# Editing a nanobody against a HicA family toxin

The target is a HicA family toxin from a type II toxin-antitoxin system of the DPANN archaea. Its binding site spans a helical face, neighbouring strands and nearby loops.

Target sequence: MRLTPIDANRLVKVLGLIGYFPVRQRGSHLILENQQTRKITVVPMRGKDVGVGLLGMILKEVGLSKEEYHRLLVKV

Starting nanobody: EVQLVESGGGLVQPGGSLRLSCAASGFILDVIAMAWYRQAPGKGRELVAGITETERIAYADSVKGRFTISRDNAKNTLYLQMNSLRPEDTAVYYCAAVFLKKKGGKPTYFYWGQGTLVTVSS

Predicted starting complex, target first:
Amino acid sequence: MRLTPIDANRLVKVLGLIGYFPVRQRGSHLILENQQTRKITVVPMRGKDVGVGLLGMILKEVGLSKEEYHRLLVKV
Amino acid sequence: EVQLVESGGGLVQPGGSLRLSCAASGFILDVIAMAWYRQAPGKGRELVAGITETERIAYADSVKGRFTISRDNAKNTLYLQMNSLRPEDTAVYYCAAVFLKKKGGKPTYFYWGQGTLVTVSS
């Protein structure tokens, strides 16, 4: 399935389902950490949507396939 | 607007217990997570325990097995049960609410209480 831009709020909720918890803010960026793996990812909360390019990089960083992402997206 | 009021801090001996409470009011329907953070003297603020709107829970490794976060949705209250306290748990403990404000607001995603002091000392 193709990636499309996503509302930042929804993306944060998806990341929450796989264990990423917001830990701090830097300006308009929300920093999330998975407490089990200690991995960190950053979501820009400014403006409207997270674009496909950045979304793709975040998914790769957190280890989500496009298929898994779309399954989780239904839940948020 | 979200308002957070912490209570339950105090002086306790090593090995003792305390129960922190955080009473939340305001527009809590937009809240995606609530958490306890702490800040020891000379250190940054660190996550202690958090709970998401979908009831997923996270603990810092240093407190896992000793601290328990819980939420009473009927009372809009977040709790932190702290057992087997150690001197290194000494800190100001802050309740935080995380929510994503879209319109008219400043880009602020964390809302903090005033903090409650926990001192673990003999």
């Amino acid at each position: 399935m193709r990636l499309t831009p996503i509302d930042a709020n929804r993306l944060v909720k998806v990341l929450g389902l796989i264990g990423y918890f917001p830990v701090r803010q830097r300006g308009s960026h929300l920093i999330l950490e998975n407490q089990q793996t200690r991995k960190i990812t950053v979501v820009p909360m400014r403006g409207k949507d997270v674009g496909v390019g950045l979304l793709g990089m975040i998914l790769k960083e957190v280890g989500l396939s496009k298929e898994e992402y779309h399954r989780l997206l239904v839940k948020v | 607007e979200v308002q957070l009021v912490e209570s339950g801090g105090g002086l306790v001996q090593p090995g003792g217990s305390l129960r922190l409470s955080c009473a939340a009011s305001g527009f809590i329907l937009d809240v995606i997570a609530m958490a306890w953070y702490r800040q020891a003297p000379g250190k940054g603020r660190e996550l202690v325990a958090g709970i998401t709107e979908t009831e997923r829970i996270a603990y810092a490794d240093s407190v896992k097995g000793r601290f328990t976060i819980s939420r009473d949705n009927a009372k809009n209250t977040l709790y932190l049960q702290m057992n087997s306290l150690r001197p290194e748990d000494t800190a100001v403990y802050y309740c935080a609410a995380v929510f994503l404000k879209k319109k008219g607001g400043k880009p602020t995603y964390f809302y903090w209480g005033q903090g409650t002091l926990v001192t673990v000392s003999s």

All structures and binding effects here are model predictions, so experiments might show something different. Residues are numbered sequentially along each chain, not by an antibody scheme. Each design edits the template, the best nanobody so far, and is compared with it.

## Design 1: Met34→Asp and Phe110→Pro

Do Met34→Asp and Phe110→Pro damage the interface?

Prediction: Yes, binding likely suffers, and the template stays. In CDR3, Phe110 lies against the target's Pro22-to-Gln25 stretch and Leu30, while Met34 in CDR1 only grazes target Phe21. The variant cannot be placed reliably. Losing the ring or putting charge at a usually buried position could each be responsible.

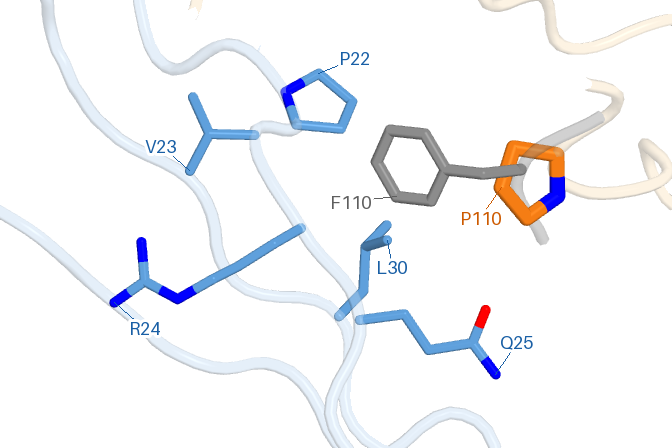
Phe110→Pro overlaid on the template's pose, with the old side chain gray, the new one orange, and target Pro22 to Gln25 and Leu30 blue. Only one of the repeated predictions is pictured each time, with dashes for its possible hydrogen bonds; only those that persist from model to model count as bonds in the text.

## Design 2: Phe110→Val

Would the nanobody bind better or worse after Phe110→Val?

Prediction: Worse, apparently, so the edit is dropped. No dependable binding mode emerges. Valine is hydrophobic but short, and probably cannot cover the surface around target Pro22 and Leu30 that phenylalanine reaches.

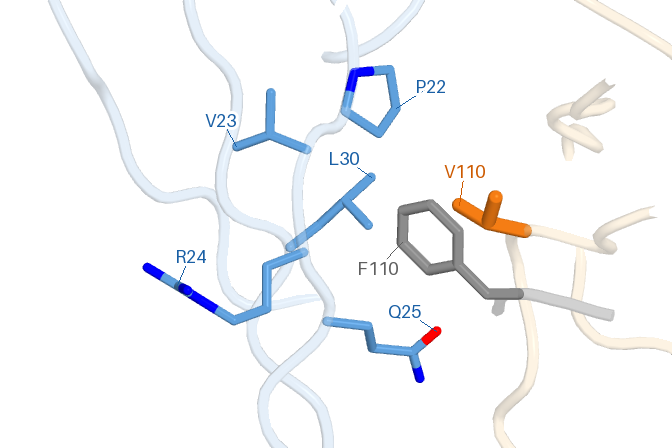
Phe110→Val beside target Pro22 to Gln25 and Leu30.

## Design 3: Val98→Leu

Will the target be bound less tightly after Val98→Leu?

Prediction: Yes, weaker binding is expected, and the template stays. Val98 in CDR3 rests on target Pro22, while the variant's placement is uncertain. The nanobody's Phe110 also touches that proline, so a longer side chain may lack room in this setting.

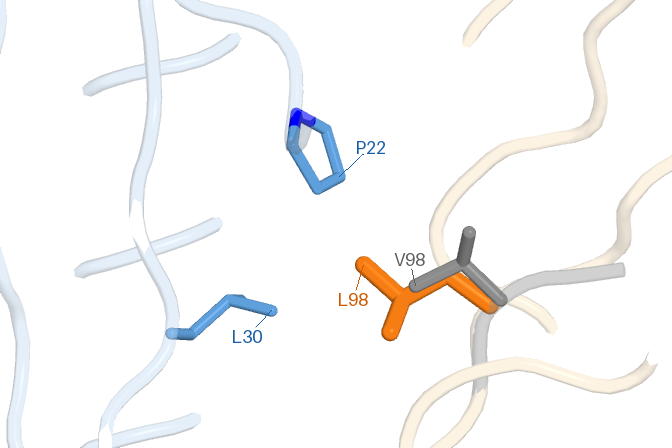
Val98→Leu beside target Pro22 and Leu30.

## Design 4: Thr52→Asn

What does Thr52→Asn do to affinity for the target?

Prediction: It raises the computed affinity and enters the template. Both side chains at this CDR2 position lean on target Phe21. Nanobody Ala33 gains contact with target Pro22, while nanobody Arg56 loses its hydrogen bond to the backbone of target Gly16. These shifts do not clearly explain the gain.

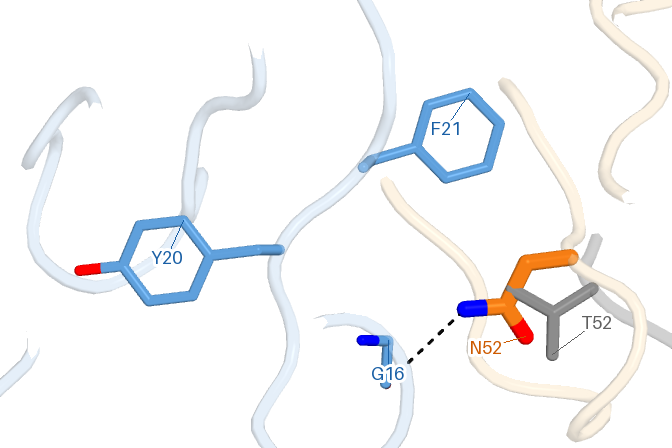
Thr52→Asn with target Gly16, Tyr20 and Phe21.

## Design 5: Ile57→Met

Would dropping Ile57→Met from the panel mean missing a better binder?

Prediction: No, it should bind about the same, and Ile57 stays. This CDR2 isoleucine has no lasting target contact, and methionine only brushes target Phe21. New contacts from nanobody Tyr37 to target Val23 and nanobody Arg56 to target Ile18 bring no evident benefit.

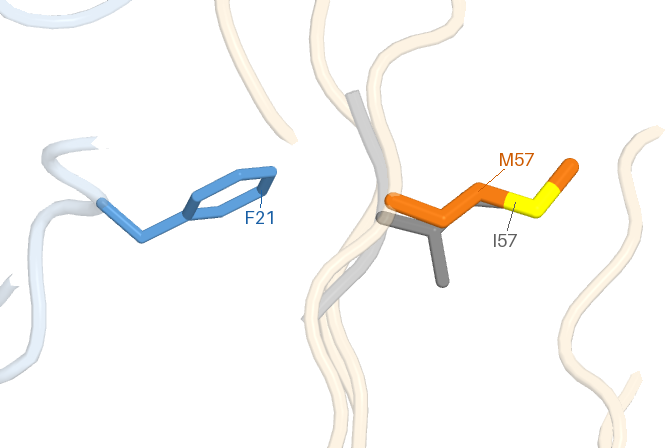
Ile57→Met near target Phe21.

## Design 6: Tyr109→Val

Does Tyr109→Val harm the interface?

Prediction: Yes, binding likely suffers badly, and the edit is discarded. Tyr109 in CDR3 lies against target Gln25, Ser28, Leu30 and Met45. Its backbone hydrogen-bonds to target Gln25, and its side chain to the backbone of target Ser28. The variant finds no convincing placement, suggesting that this template relies on tyrosine's reach or tolerates a β-branched replacement poorly.

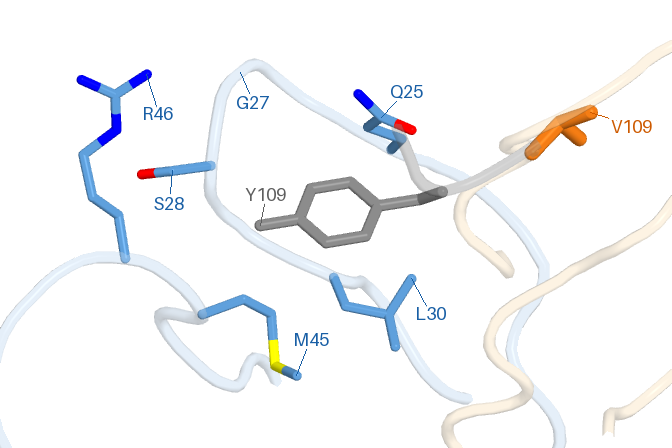
Tyr109→Val overlaid on the template's pose, with target Gln25, Ser28, Leu30 and Met45.

## Design 7: Arg56→Ile

Would binding be better or worse after Arg56→Ile?

Prediction: Neither, it should be similar, so Arg56 stays. This CDR2 arginine touches target Leu17 and Gly19 and hydrogen-bonds to the backbone of that leucine. Isoleucine keeps only the packing against the leucine, which suggests that the charge and hydrogen bond are dispensable.

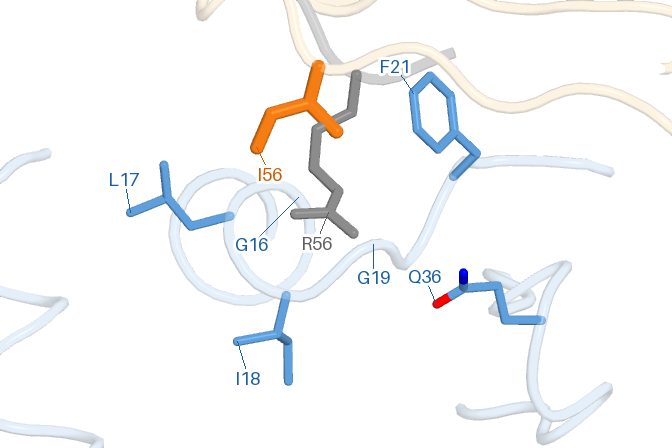
Arg56→Ile with target Gly16 to Gly19 and Phe21.

## Design 8: Thr108→Leu

Will the target be held less tightly after Thr108→Leu?

Prediction: No, more tightly in the model, and Leu108 joins the template. Old and new residues at this CDR3 position both just skim target Gln25, and nanobody Tyr109 stops packing against target Ser28. The contacts leave the improvement unexplained.

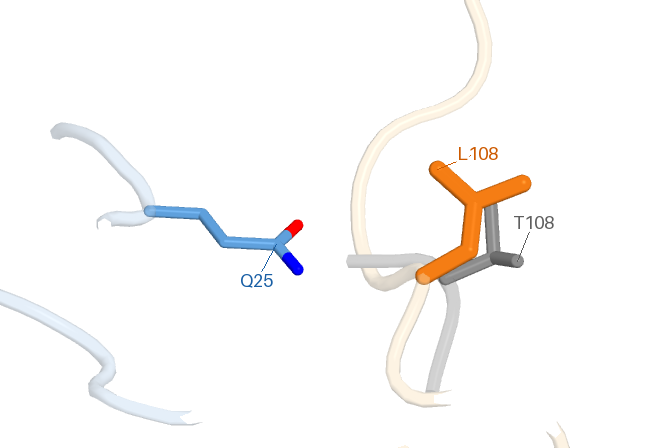
Thr108→Leu near target Gln25.

## Design 9: Ala33→Thr and Thr54→Phe

What do Ala33→Thr and Thr54→Phe do to affinity?

Prediction: They raise the predicted affinity greatly, and both are carried forward. In CDR2, Thr54 touches target Leu17, whereas Phe54 spreads over target Lys13, Gly16 and Leu17. In CDR1, Thr33 keeps alanine's contact with target Phe21 but loses target Pro22. Nanobody Leu100 also gains contact with target Lys13.

A broad ring covering nonpolar parts of the helix is a plausible cause, although neither edit is tested alone.

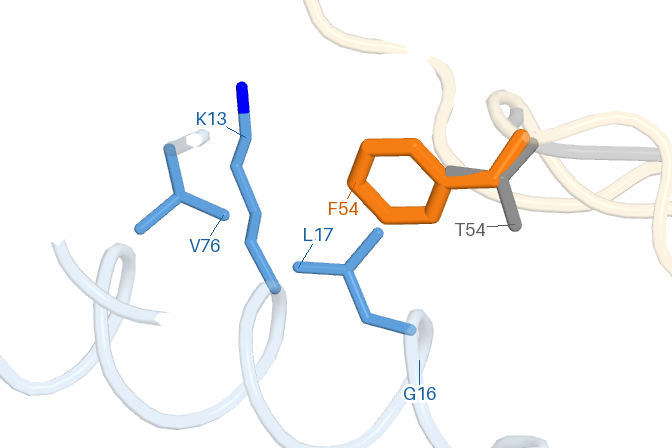
Thr54→Phe with target Lys13, Gly16, Leu17 and Val76.

## Design 10: Ile32→Val, Arg56→Val, Val98→Leu and Phe110→Leu

Would skipping the combination of Ile32→Val, Arg56→Val, Val98→Leu and Phe110→Leu mean missing a better binder?

Prediction: Yes, it is expected to bind better and becomes the template. Leu98 keeps target Pro22 and reaches target Leu30, which position 110 gives up. Leu110 packs only against target Pro22 and forms a backbone hydrogen bond to target Gln25. Val56 sits on target Leu17 and Phe21 without arginine's hydrogen bond, and position 32 in CDR1 loses its faint contacts.

Elsewhere, nanobody Tyr37 gains packing with target Pro22, nanobody Glu53 loses its packing and salt bridge with target Lys13, and nanobody Phe54 leaves target Gly16. Since Val98→Leu alone is unfavorable in design 3, shrinking position 110 may make room for it.

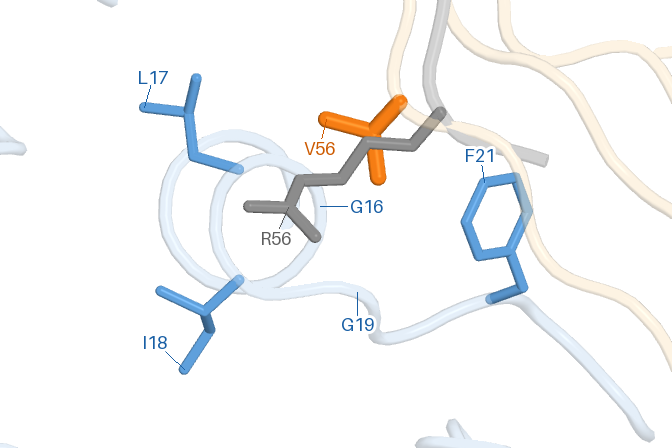
Arg56→Val with target Gly16 to Gly19 and Phe21.

## Design 11: Leu100→Ala and Tyr109→Arg

Do Leu100→Ala and Tyr109→Arg damage the interface?

Prediction: No, they likely benefit binding, and both are kept. Leu100 in CDR3 contacts target Asn9, Val12 and Lys13, with a backbone hydrogen bond to the asparagine, which alanine merely grazes. Tyr109 by now packs only against target Gln25, so it has less to lose than in design 6, and arginine touches that residue lightly.

Nanobody Leu108 gains packing with target Asn9, nanobody Tyr37 meets target Val23, and nanobody Glu53 regains its salt bridge to target Lys13. The benefit may come from these neighbours settling differently.

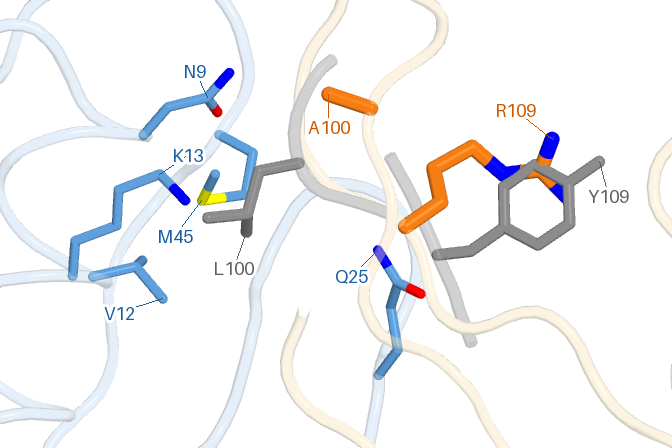
Leu100→Ala and Tyr109→Arg with target Asn9, Val12, Lys13, Gln25 and Met45.

## Design 12: Phe54→Tyr and Val56→Tyr

Would the nanobody bind better or worse after Phe54→Tyr and Val56→Tyr?

Prediction: Worse, according to the model, and neither is kept. Position 54 retains target Leu17 but trades target Lys13 and Val76 for Gly16. Position 56 retains target Phe21 but moves from target Leu17 to Gly19. Although nanobody Ala58 gains contact with target Gln35, two nearby rings may crowd CDR2 at the helix end.

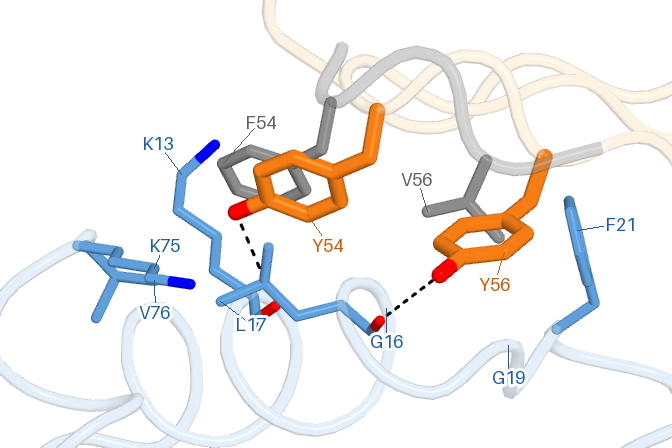
Phe54→Tyr and Val56→Tyr with target Lys13, Gly16, Leu17, Gly19, Phe21 and Val76.

## Design 13: Phe54→Tyr, Gly105→Pro, Lys106→Ser and Pro107→Gln

Will the target be bound less tightly after Phe54→Tyr, Gly105→Pro, Lys106→Ser and Pro107→Gln?

Prediction: No, modelled binding is about equally tight, and the template stays. Tyr54 preserves the contacts with target Lys13, Leu17 and Val76. In CDR3, Pro105 loses only a glancing touch on target Lys48, and Ser106 retains the backbone hydrogen bond to target Asn9, which needs no particular side chain. Gln107 still lies against target Met45 and adds a hydrogen bond to its backbone.

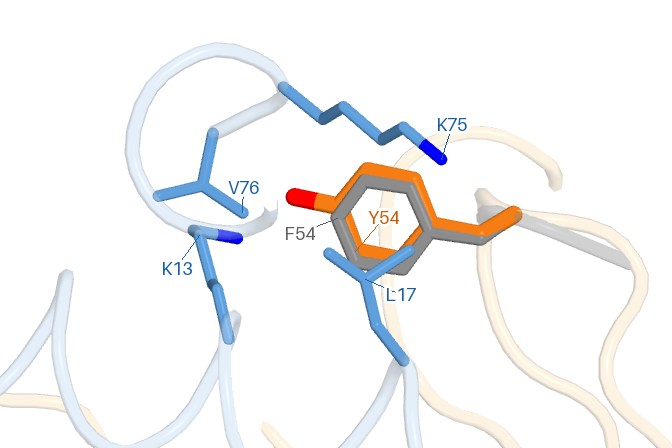
Phe54→Tyr with target Lys13, Leu17, Lys75 and Val76.

## Design 14: Arg109→Thr

What does Arg109→Thr do to affinity?

Prediction: Nothing meaningful; computed affinity holds steady, and Arg109 stays. Either residue only brushes target Gln25, so neither length nor positive charge seems important here in this template.

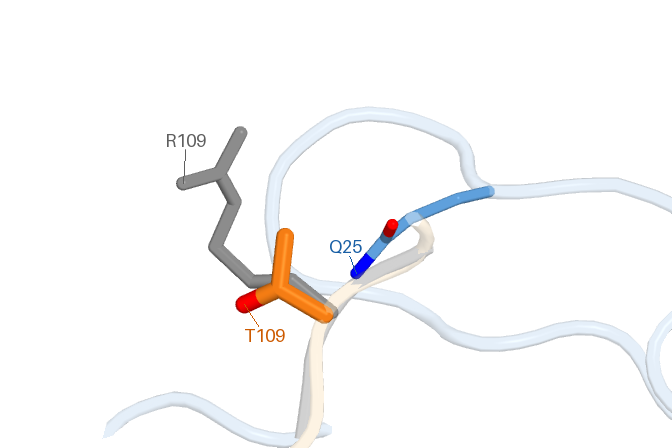
Arg109→Thr near target Gln25.

## Design 15: Leu108→Asp

Would leaving out Leu108→Asp mean missing a better binder?

Prediction: No, drop it; predicted binding declines sharply. Leu108 now nestles against target Asn9 and Val12, with a backbone hydrogen bond to the asparagine. Aspartate keeps only a faint touch on target Asn9, and nanobody Tyr37 loses target Val23. A short, charged side chain probably suits this partly nonpolar patch poorly, since shedding its surrounding water is costly.

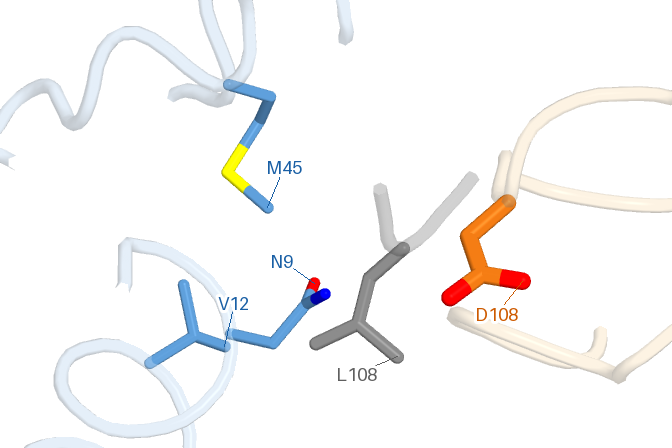
Leu108→Asp with target Asn9, Val12 and Met45.

## Design 16: Phe54→Tyr

Does Phe54→Tyr on its own damage the interface?

Prediction: No, binding likely holds, and the template keeps Phe54. Both rings cover target Lys13, Leu17 and Val76, so the hydroxyl appears neutral. This points to Val56→Tyr, alone or combined with Tyr54, as the liability in design 12.

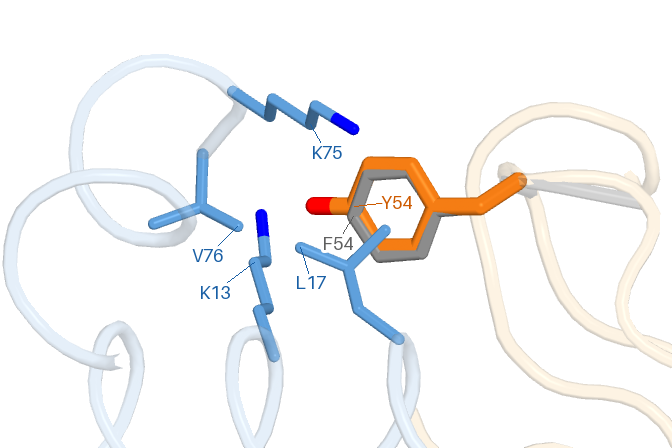
Phe54→Tyr beside target Lys13, Leu17, Lys75 and Val76.

## Design 17: Asn52→Lys and Leu108→Asn

Would binding be better or worse after Asn52→Lys and Leu108→Asn?

Prediction: Far worse in the model, and both are discarded. In the template, Asn52 touches target Phe21 and hydrogen-bonds to the backbone of target Gly16, while Leu108 engages target Asn9 and Val12. The variant has no reliable placement. Lysine may be too long and asparagine too polar for their respective sites, but their effects cannot be separated.

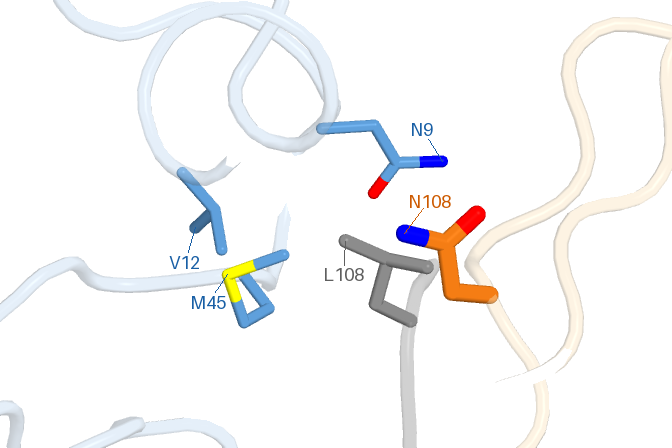
Leu108→Asn overlaid on the template's pose, with target Asn9, Val12 and Met45.

## What this target wants from a binder

Design 11 is the best overall and is predicted to bind far better than the start, with a confidently modelled interface. It carries Ile32→Val, Ala33→Thr, Thr52→Asn, Thr54→Phe, Arg56→Val, Val98→Leu, Leu100→Ala, Thr108→Leu, Tyr109→Arg and Phe110→Leu.

Final nanobody: EVQLVESGGGLVQPGGSLRLSCAASGFILDVVTMAWYRQAPGKGRELVAGINEFEVIAYADSVKGRFTISRDNAKNTLYLQMNSLRPEDTAVYYCAALFAKKKGGKPLRLYWGQGTLVTVSS

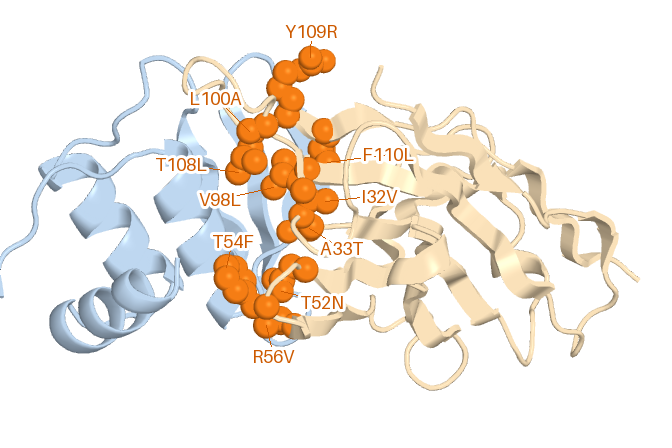
The whole final complex, with the target pale blue, the nanobody pale orange and side chains that differ from the start as orange spheres.

Along the helix, the predictions favor nonpolar cover: nanobody Leu108 against target Asn9 and Val12, and phenylalanine or tyrosine at nanobody position 54 over target Lys13, Leu17 and nearby Val76. They also favor nanobody Asn52, which bonds to the backbone of target Gly16, beside the salt bridge from nanobody Glu53 to target Lys13. A compact hydrophobic residue at nanobody position 56 suffices to span target Leu17 and Phe21, and nanobody Thr33 meets the same ring.

On the strands, the predictions favor leucines at nanobody positions 98 and 110 together, covering target Leu30 and Pro22, while framework Tyr37 bonds to that proline's backbone. Nanobody positions 57 and 105 to 107 tolerate the edits tried, as does 109 once its broad contacts are gone.

The predictions argue against charge, and probably polarity, at nanobody position 108, and against valine at 110, leucine at 98 alongside Phe110, and shortening Tyr109 while it is widely engaged. Tyr56, Lys52, Asp34 and Pro110 in the nanobody are also suspect, though each appears only with another edit.